# Nanobody mutations at the surface of a GBD/FH3 domain

The target is a GBD/FH3 domain-containing protein from Euteleostomi, possibly a single domain of it, and the binder is a 126-residue nanobody.

Target sequence: MLYVDGMNGVINHNETIQWLYTLIGSKFRLVVKTALKLLLVFVEYTESNAPLLIQAVSTVDEKRGAKPWSNIMEILEEKDGVDTELLVYAMTLVNKVCLLC

Starting nanobody: QVQLVESGGGLVQAGGSLRLSCAVSGRIHSIRTVGWFRQAPGKEREFVAGIIRFIDVPYVADSAKGRFTISRDNAKNSVYLQMDSLKPEDTALYYCAAASRGLGADIDRPEGFDYWGQGTQVTVSS

Structure prediction before any mutation:
């Protein structure tokens, strides 16, 4: 993921990635889609970013007592969802992260 | 340490349009989200629209979808609410609000917003 200029220039990737993952749990579809696309860009940018994403997701879900990757799994399990683009992004992210497991 | 000043309210006929402005000043680099809320007499403050700064993504309440558009101008540190097809039920005091901390997934709840303006009155007549 490209570092976003104008965010406090000292914000480390960990806080930003945690915030992006948190936003995926939002009820606002455009927010979810945009956050998910940014996480995909982040993971694709360099190999070492996948472990950082895994750590950030774990941190968020542990703090809230949720199962790991809950925000992504809910997208994959949505029965009435017909947003193919969102499903593709979610599946692609899961596949990319699992290649590093 | 963040100041928000709303403007652009007024009286308008049903079906008309208004554009609200929110000038943001102070320690603005810490702001993650700017939103608009409204409060009609005897009612609770309700979310209207917001914009997440660093991903530049707007989000809008169902009651405003298709009629209201939120945008920003980074050069002027301002956020705008364009209100079209106004109805008498849109009559309210409109507040600009900003959040400097993460809002969790519920990004439309007023409890997550740290800074509030004084409000600008919008009155829509029949």
């Amino acid at each position: 993921m490209l570092y976003v200029d104008g965010m406090n220039g000292v914000i480390n990737h960990n806080e930003t990635i945690q915030w992006l993952y948190t936003l995926i749990g939002s009820k606002f579809r455009l927010v979810v889609k945009t956050a998910l696309k940014l996480l995909l860009v982040f993971v694709e940018y360099t190999e070492s970013n996948a472990p950082l994403l895994i750590q950030a997701v774990s941190t968020v879900d542990e703090k809230r007592g949720a199962k790991p990757w809950s925000n992504i799994m809910e997208i994959l399990e949505e029965k009435d969802g017909v947003d193919t683009e969102l499903l593709v992004y979610a599946m692609t992210l899961v596949n990319k992260v699992c290649l590093l497991c | 340490q963040v100041q928000l000043v709303e403007s652009g309210g007024g009286l308008v006929q049903a079906g008309g349009s208004l554009r609200l402005s929110c000038a943001v000043s102070g320690r603005i680099h810490s702001i993650r989200t700017v939103g608009w809320f409204r409060q009609a007499p005897g009612k609770e403050r309700e979310f209207v629209a917001g914009i997440i700064r660093f991903i530049d993504v707007p989000y809008v309440a169902d009651s405003a979808k298709g009629r209201f558009t939120i945008s920003r101008d980074n050069a002027k540190n301002s956020v705008y609410l364009q209100m079209d097809s106004l109805k008498p039920e849109d009559t309210a005091l409109y507040y600009c609000a900003a959040a400097s901390r993460g809002l969790g997934a519920d990004i439309d709840r007023p409890e997550g917003f740290d800074y509030w303006g004084q409000g600008t009155q919008v009155t829509v007549s029949s």

The site is a largely hydrophobic helical surface including Trp19, Leu20, Leu23, Val31 and Thr34, with a loop carrying Ser26, Lys27 and Phe28. All structures and effects come from computational prediction, and nothing was measured in a laboratory.

Numbering is sequential along each chain rather than following an antibody scheme. Mutated residues belong to the nanobody, and the residues they touch belong to the target. Each mutant is made from and compared with the current lead, initially the starting nanobody.

## The CDR loops around Trp19 and Phe28

L103F and G104T alter CDR3, where Leu103 packs against Trp19 and Gly104 grazes Trp19 and Thr22. Predicted affinity is essentially unchanged, so the lead stays. Phe103 lies against Glu15 and Gln18, Thr104 brushes Thr22, and the binder's Ile107 gains Leu23. These gains may offset the lost Trp19 contact.

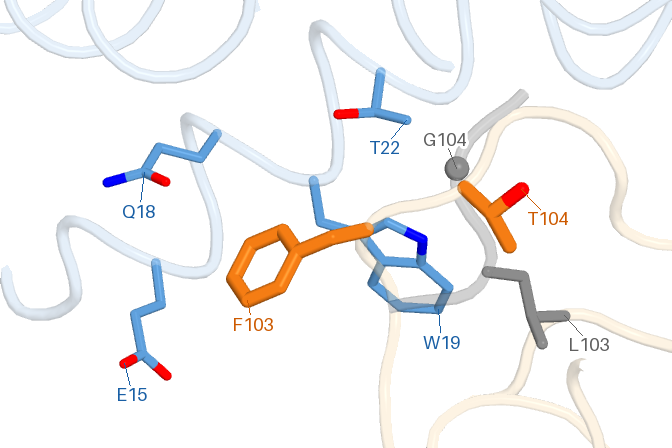
L103F and G104T near Glu15, Gln18, Trp19 and Thr22, with the old binder overlaid on the new pose (old side chains gray, new orange, target blue). Here and below, any dashes link polar atoms that lie close in one sampled model; the discussion ignores those that don't recur across predictions.

The next mutant combines H29D, F54L, G102A and F113Y. Only Phe54, in CDR2, has steady contacts, with Thr16, Trp19 and Leu20. The set is predicted to destabilize the complex severely, leaving no reliable pose. Leucine may fit poorly there, although the other mutations could distort the loops.

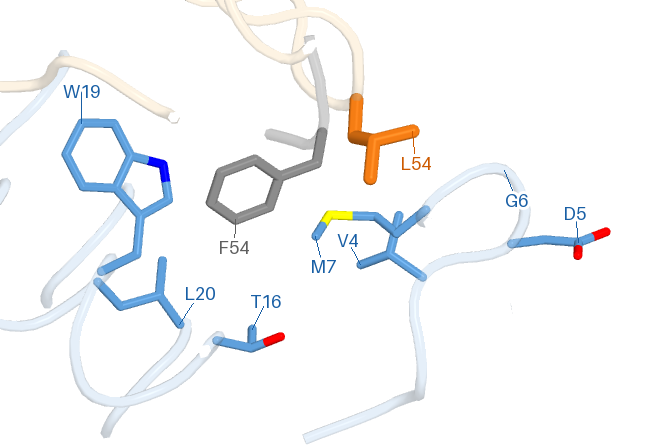
F54L overlaid on the earlier pose, near Thr16, Trp19 and Leu20.

H29F, R32I, I52L and A105Q span all three CDRs. His29 makes no lasting contact, while Arg32 rests on Trp19, Ile52 on Leu23 and Val31, and Ala105 on Gly25. The modelled interface deteriorates sharply and cannot be placed with confidence. Losing a cationic side chain beside the tryptophan ring is one possible cause.

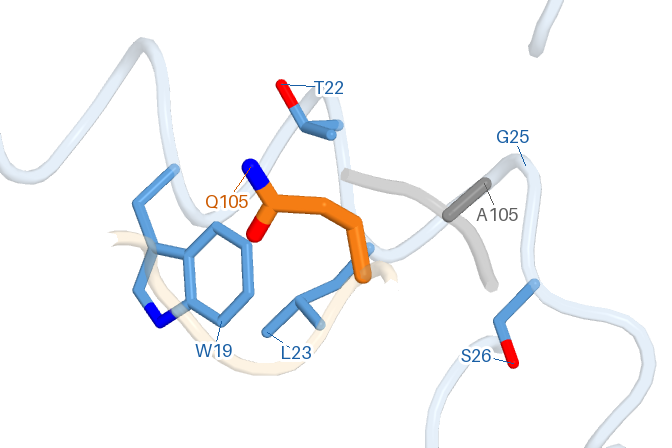
A105Q overlaid on the earlier pose, near Thr22, Gly25 and Ser26.

V57I, Y59N, G102Y and G104R come next. Val57 touches Leu30, Val31 and Thr34, and Tyr59 covers Phe28 and Val31, while the glycines contribute little contact. A large reduction in affinity is expected, with no dependable pose. Asparagine removes an aromatic surface, and the bulky replacements may crowd CDR3.

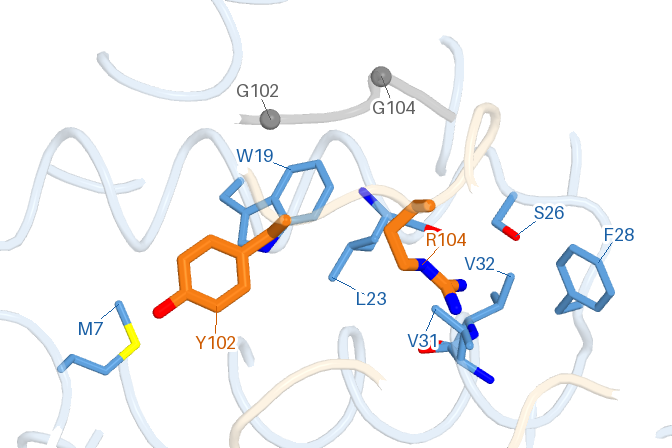
G104R and G102Y overlaid on the earlier pose, near Trp19, Leu23 and Phe28.

A105Y and D108I replace the alanine against Gly25 and the aspartate that forms a salt bridge with Lys27 and packs on Phe28. The pair is predicted to destabilize the complex strongly, and the binder's position becomes uncertain. Isoleucine cannot pair with lysine's charge, and tyrosine may be too large.

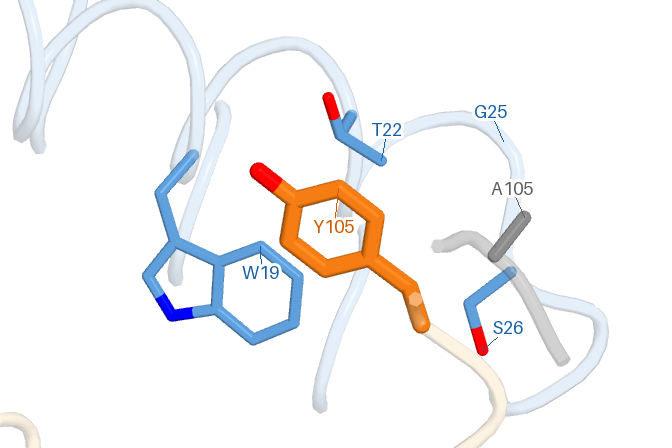
A105Y overlaid on the earlier pose, near Thr22, Gly25 and Ser26.

Y59D and L103N put polar groups where tyrosine meets Phe28 and Val31 and leucine meets Trp19. Expected affinity falls steeply, and no convincing pose emerges. Burying aspartate against nonpolar side chains would plausibly be costly.

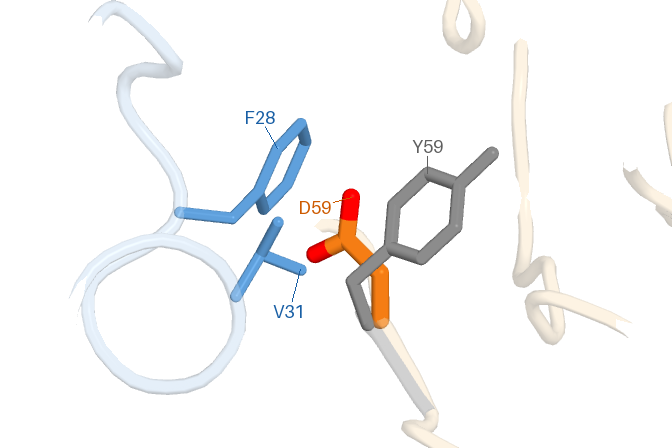
Y59D overlaid on the earlier pose, beside Phe28 and Val31.

## CDR2 and the helical surface

R53S, F54K, V57Y and I107M change Arg53, which has no steady partner, along with Phe54 by Trp19, Val57 by Leu30, and Ile107 on Phe28 and Val31. The modelled interface deteriorates greatly, with no trustworthy arrangement. Charge at 54 or bulk at 57 may disrupt hydrophobic packing.

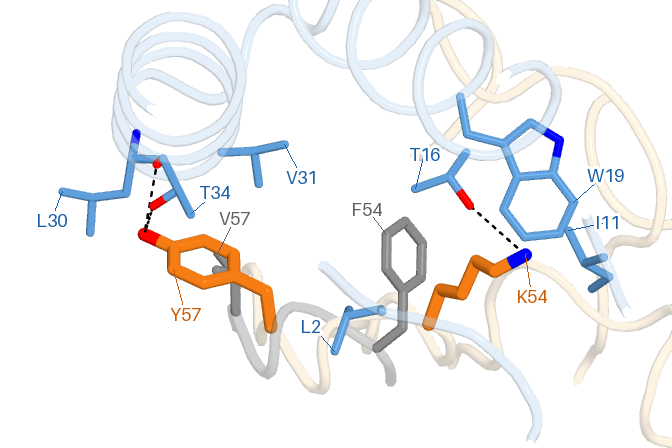
F54K and V57Y near Thr16, Trp19, Leu30, Val31 and Thr34.

R32S, I52L, F54L and Y59D alter residues that together cover Trp19, Leu23, Phe28 and Val31. They are expected to reduce affinity drastically, and the pose is unresolved. Much of the packing changes at once, so no single cause stands out.

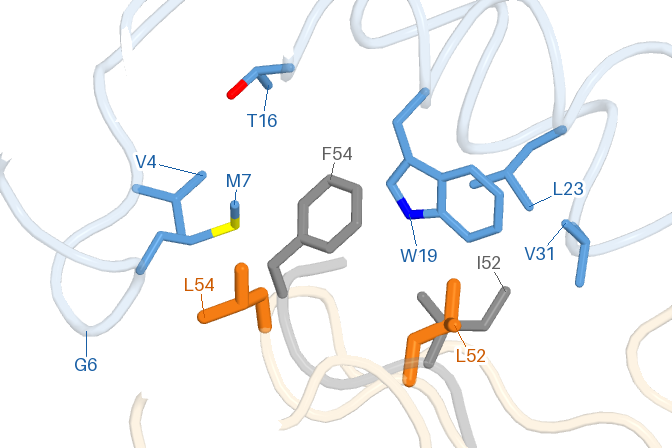
F54L and I52L overlaid on the earlier pose, near Trp19, Leu23 and Val31.

I55L and Y59L replace the isoleucine on Thr34 and Leu38 and the tyrosine on Phe28 and Val31. This mutant is predicted to destabilize the complex. Leu55 adds Leu23 and Val31, Leu59 keeps the tyrosine's partners, and Ile52 gains Trp19. However, the binder's framework Phe47 loses Phe28, and its Val57 and Ile107 lose Val31, suggesting looser packing around position 59.

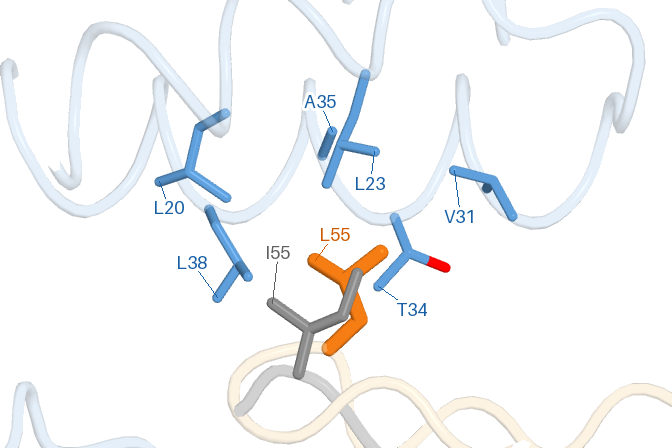
I55L near Leu23, Val31, Thr34 and Leu38.

F54T with Y59L removes the aromatic rings facing Trp19 and Phe28. The modelled interface deteriorates. Thr54 packs on and hydrogen-bonds to Trp19 but gives up Thr16 and Leu20. Although Ile55 and Ala105 gain contacts, Phe47 again loses Phe28 and Ile107 loses Val31, which points toward the shared Y59L without isolating it.

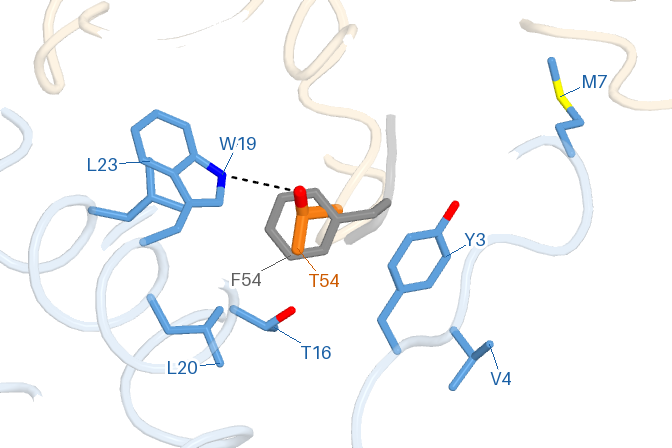
F54T near Thr16, Trp19 and Leu20.

F54I and I55L change neighbors that contact Thr16, Trp19 and Leu20, and Thr34 and Leu38, respectively. The pair is expected to enhance affinity and becomes the current lead. Ile54 only brushes the phenylalanine's partners and Leu38, while Leu55 packs against Val31, Thr34 and Ala35. With Tyr59 retained, these aliphatic shapes may seat CDR2 better, though neither mutation can be credited alone.

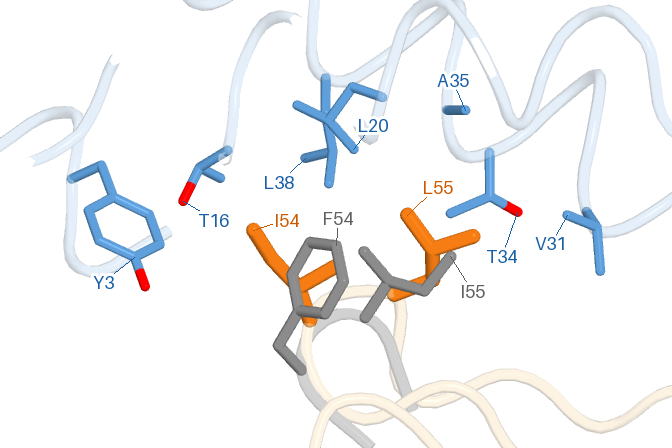
F54I and I55L near Thr16, Leu20, Val31, Thr34 and Ala35.

## The target loop and the helices beside it

A105P and D108S replace an alanine now grazing Thr22, Gly25 and Ser26, and the aspartate paired with Lys27. Predicted affinity drops sharply, without a credible pose. As with D108I, loss of the salt bridge is a likely contributor.

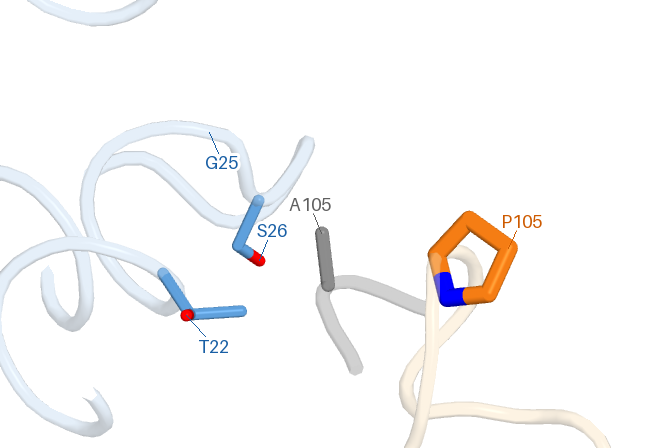
A105P overlaid on the earlier pose, beside Thr22, Gly25 and Ser26.

I54L, Y59R, L103I and D108E affect Ile54's light helical contacts, Tyr59's packing on Phe28 and Val31, Leu103's on Trp19, and the Lys27 salt bridge. The complex is predicted to be greatly destabilized, its geometry undefined. Arginine may suit the hydrophobic patch poorly, and glutamate keeps the charge but changes its reach.

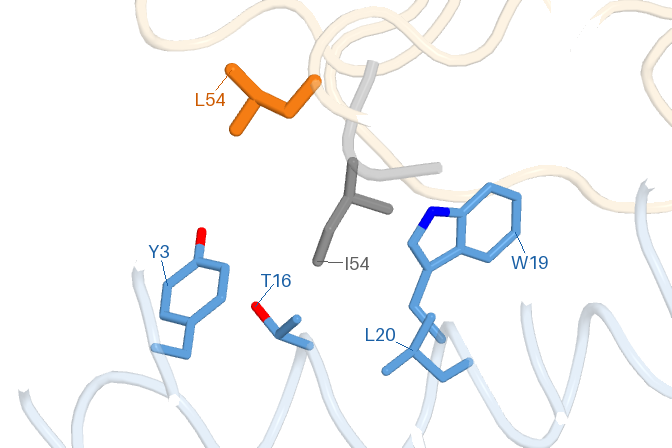
I54L overlaid on the earlier pose, near Thr16, Trp19 and Leu20.

I52D, I54L, L55D and Y59N rework the CDR2 face over Leu20, Leu23, Phe28, Val31 and Ala35. The modelled interface deteriorates severely and has no well-supported pose. The aspartates would probably have to shed water without finding compensating charges.

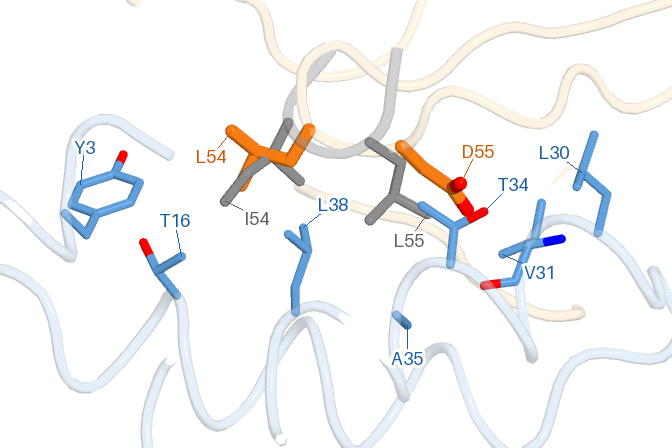
I54L and L55D overlaid on the earlier pose, near Thr16, Val31, Thr34 and Ala35.

I54F restores the original ring near Leu20, alongside A99L, L103H and A105G. Ala99 has no steady contact, Leu103 lies on Trp19, and Ala105 skims Gly25 and its neighbors. Affinity is expected to be much lower, and the placement is unreliable. Reversing F54I may contribute, as may glycine's flexibility in CDR3.

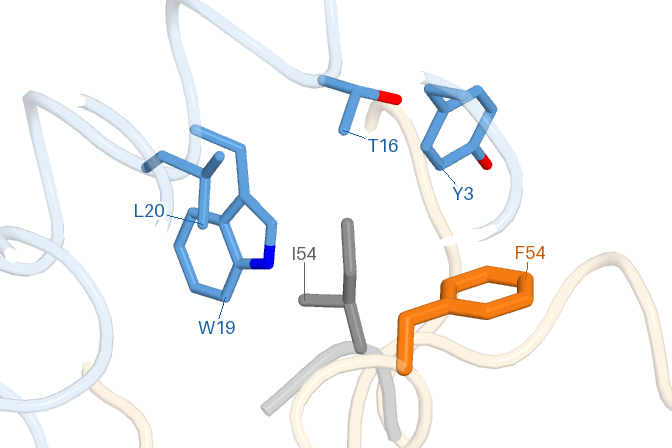
I54F overlaid on the earlier pose, near Thr16, Trp19 and Leu20.

P58S, A99D, L103K and A105P alter the same CDR3 positions and a CDR2 proline that grazes Leu30. Together they are predicted to stabilize the complex, and all carry forward. Ser58, Asp99 and Lys103 lightly touch Leu30, Trp19 and Thr22, respectively, while Pro105 packs against Gly25. These modest contacts do not explain the gain, though proline may stiffen the loop. Its appearance here also strengthens suspicion of D108S in the earlier pairing.

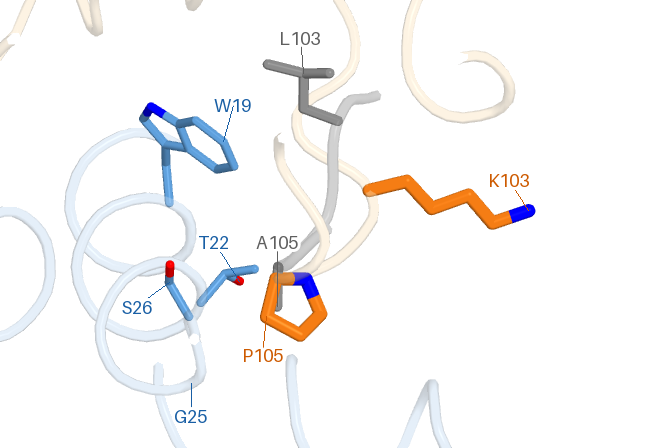
A105P and L103K near Trp19, Thr22, Gly25 and Ser26.

R32K and G104A change the arginine resting on Trp19 and the glycine brushing Trp19 and Thr22. The modelled interface improves, and both are kept. Each new residue retains those partners, while the binder's Pro105 gains Thr22 and a backbone hydrogen bond to Ser26. A better-seated CDR3 may outweigh Ile107's loss of Val31 and the approach of Lys103 to the target's like-charged Lys63.

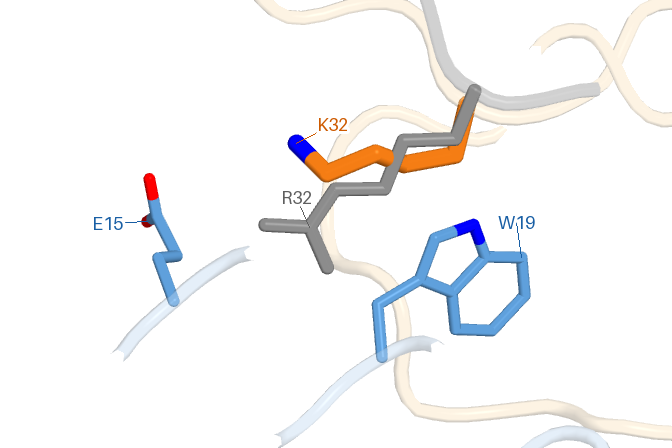
R32K near Glu15 and Trp19.

## The interface as a whole

This last mutant is the best overall, carrying R32K, F54I, I55L, P58S, A99D, L103K, G104A and A105P. Its interface is confidently modelled, and its predicted affinity is far above that of the starting nanobody.

Final nanobody: QVQLVESGGGLVQAGGSLRLSCAVSGRIHSIKTVGWFRQAPGKEREFVAGIIRILDVSYVADSAKGRFTISRDNAKNSVYLQMDSLKPEDTALYYCAADSRGKAPDIDRPEGFDYWGQGTQVTVSS

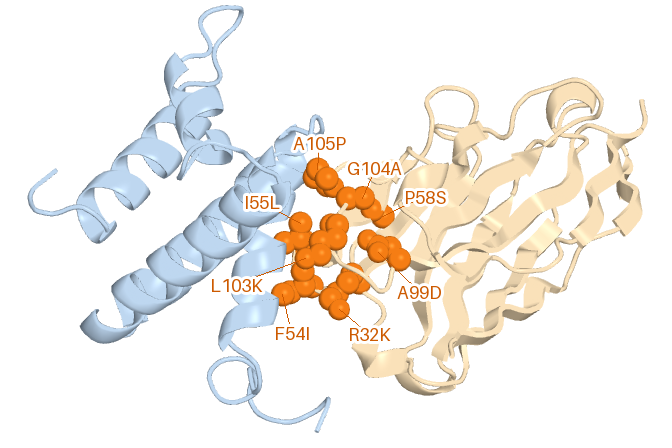
The final complex, with the target pale blue, the binder pale orange, and side chains that differ from the start as orange spheres.

The predictions favor an aliphatic CDR2 face on the target's helices: Ile52 on Leu23 and Val31, Ile54 on Leu20, Leu55 on Leu23, Val31, Thr34 and Ala35, and Val57 on Leu30 and Thr34. They also favor an aromatic Tyr59 against Phe28 and Val31, and a long cationic side chain at binder position 32 against Trp19.

At the target's loop, the preferred CDR3 places a compact Pro105 against Gly25 and Ser26, and a hydrophobic Ile107 on Phe28. Its Asp106 hydrogen-bonds to Ser26 and the Lys27 backbone, and its Asp108 forms the salt bridge with Lys27.

The predictions argue against replacing the binder's Tyr59 or Asp108, putting charges on the hydrophobic CDR2 face, using leucine at 52 or 54, or adding long or bulky side chains at 105. Because every mutant combines mutations, these single-position preferences remain inferences.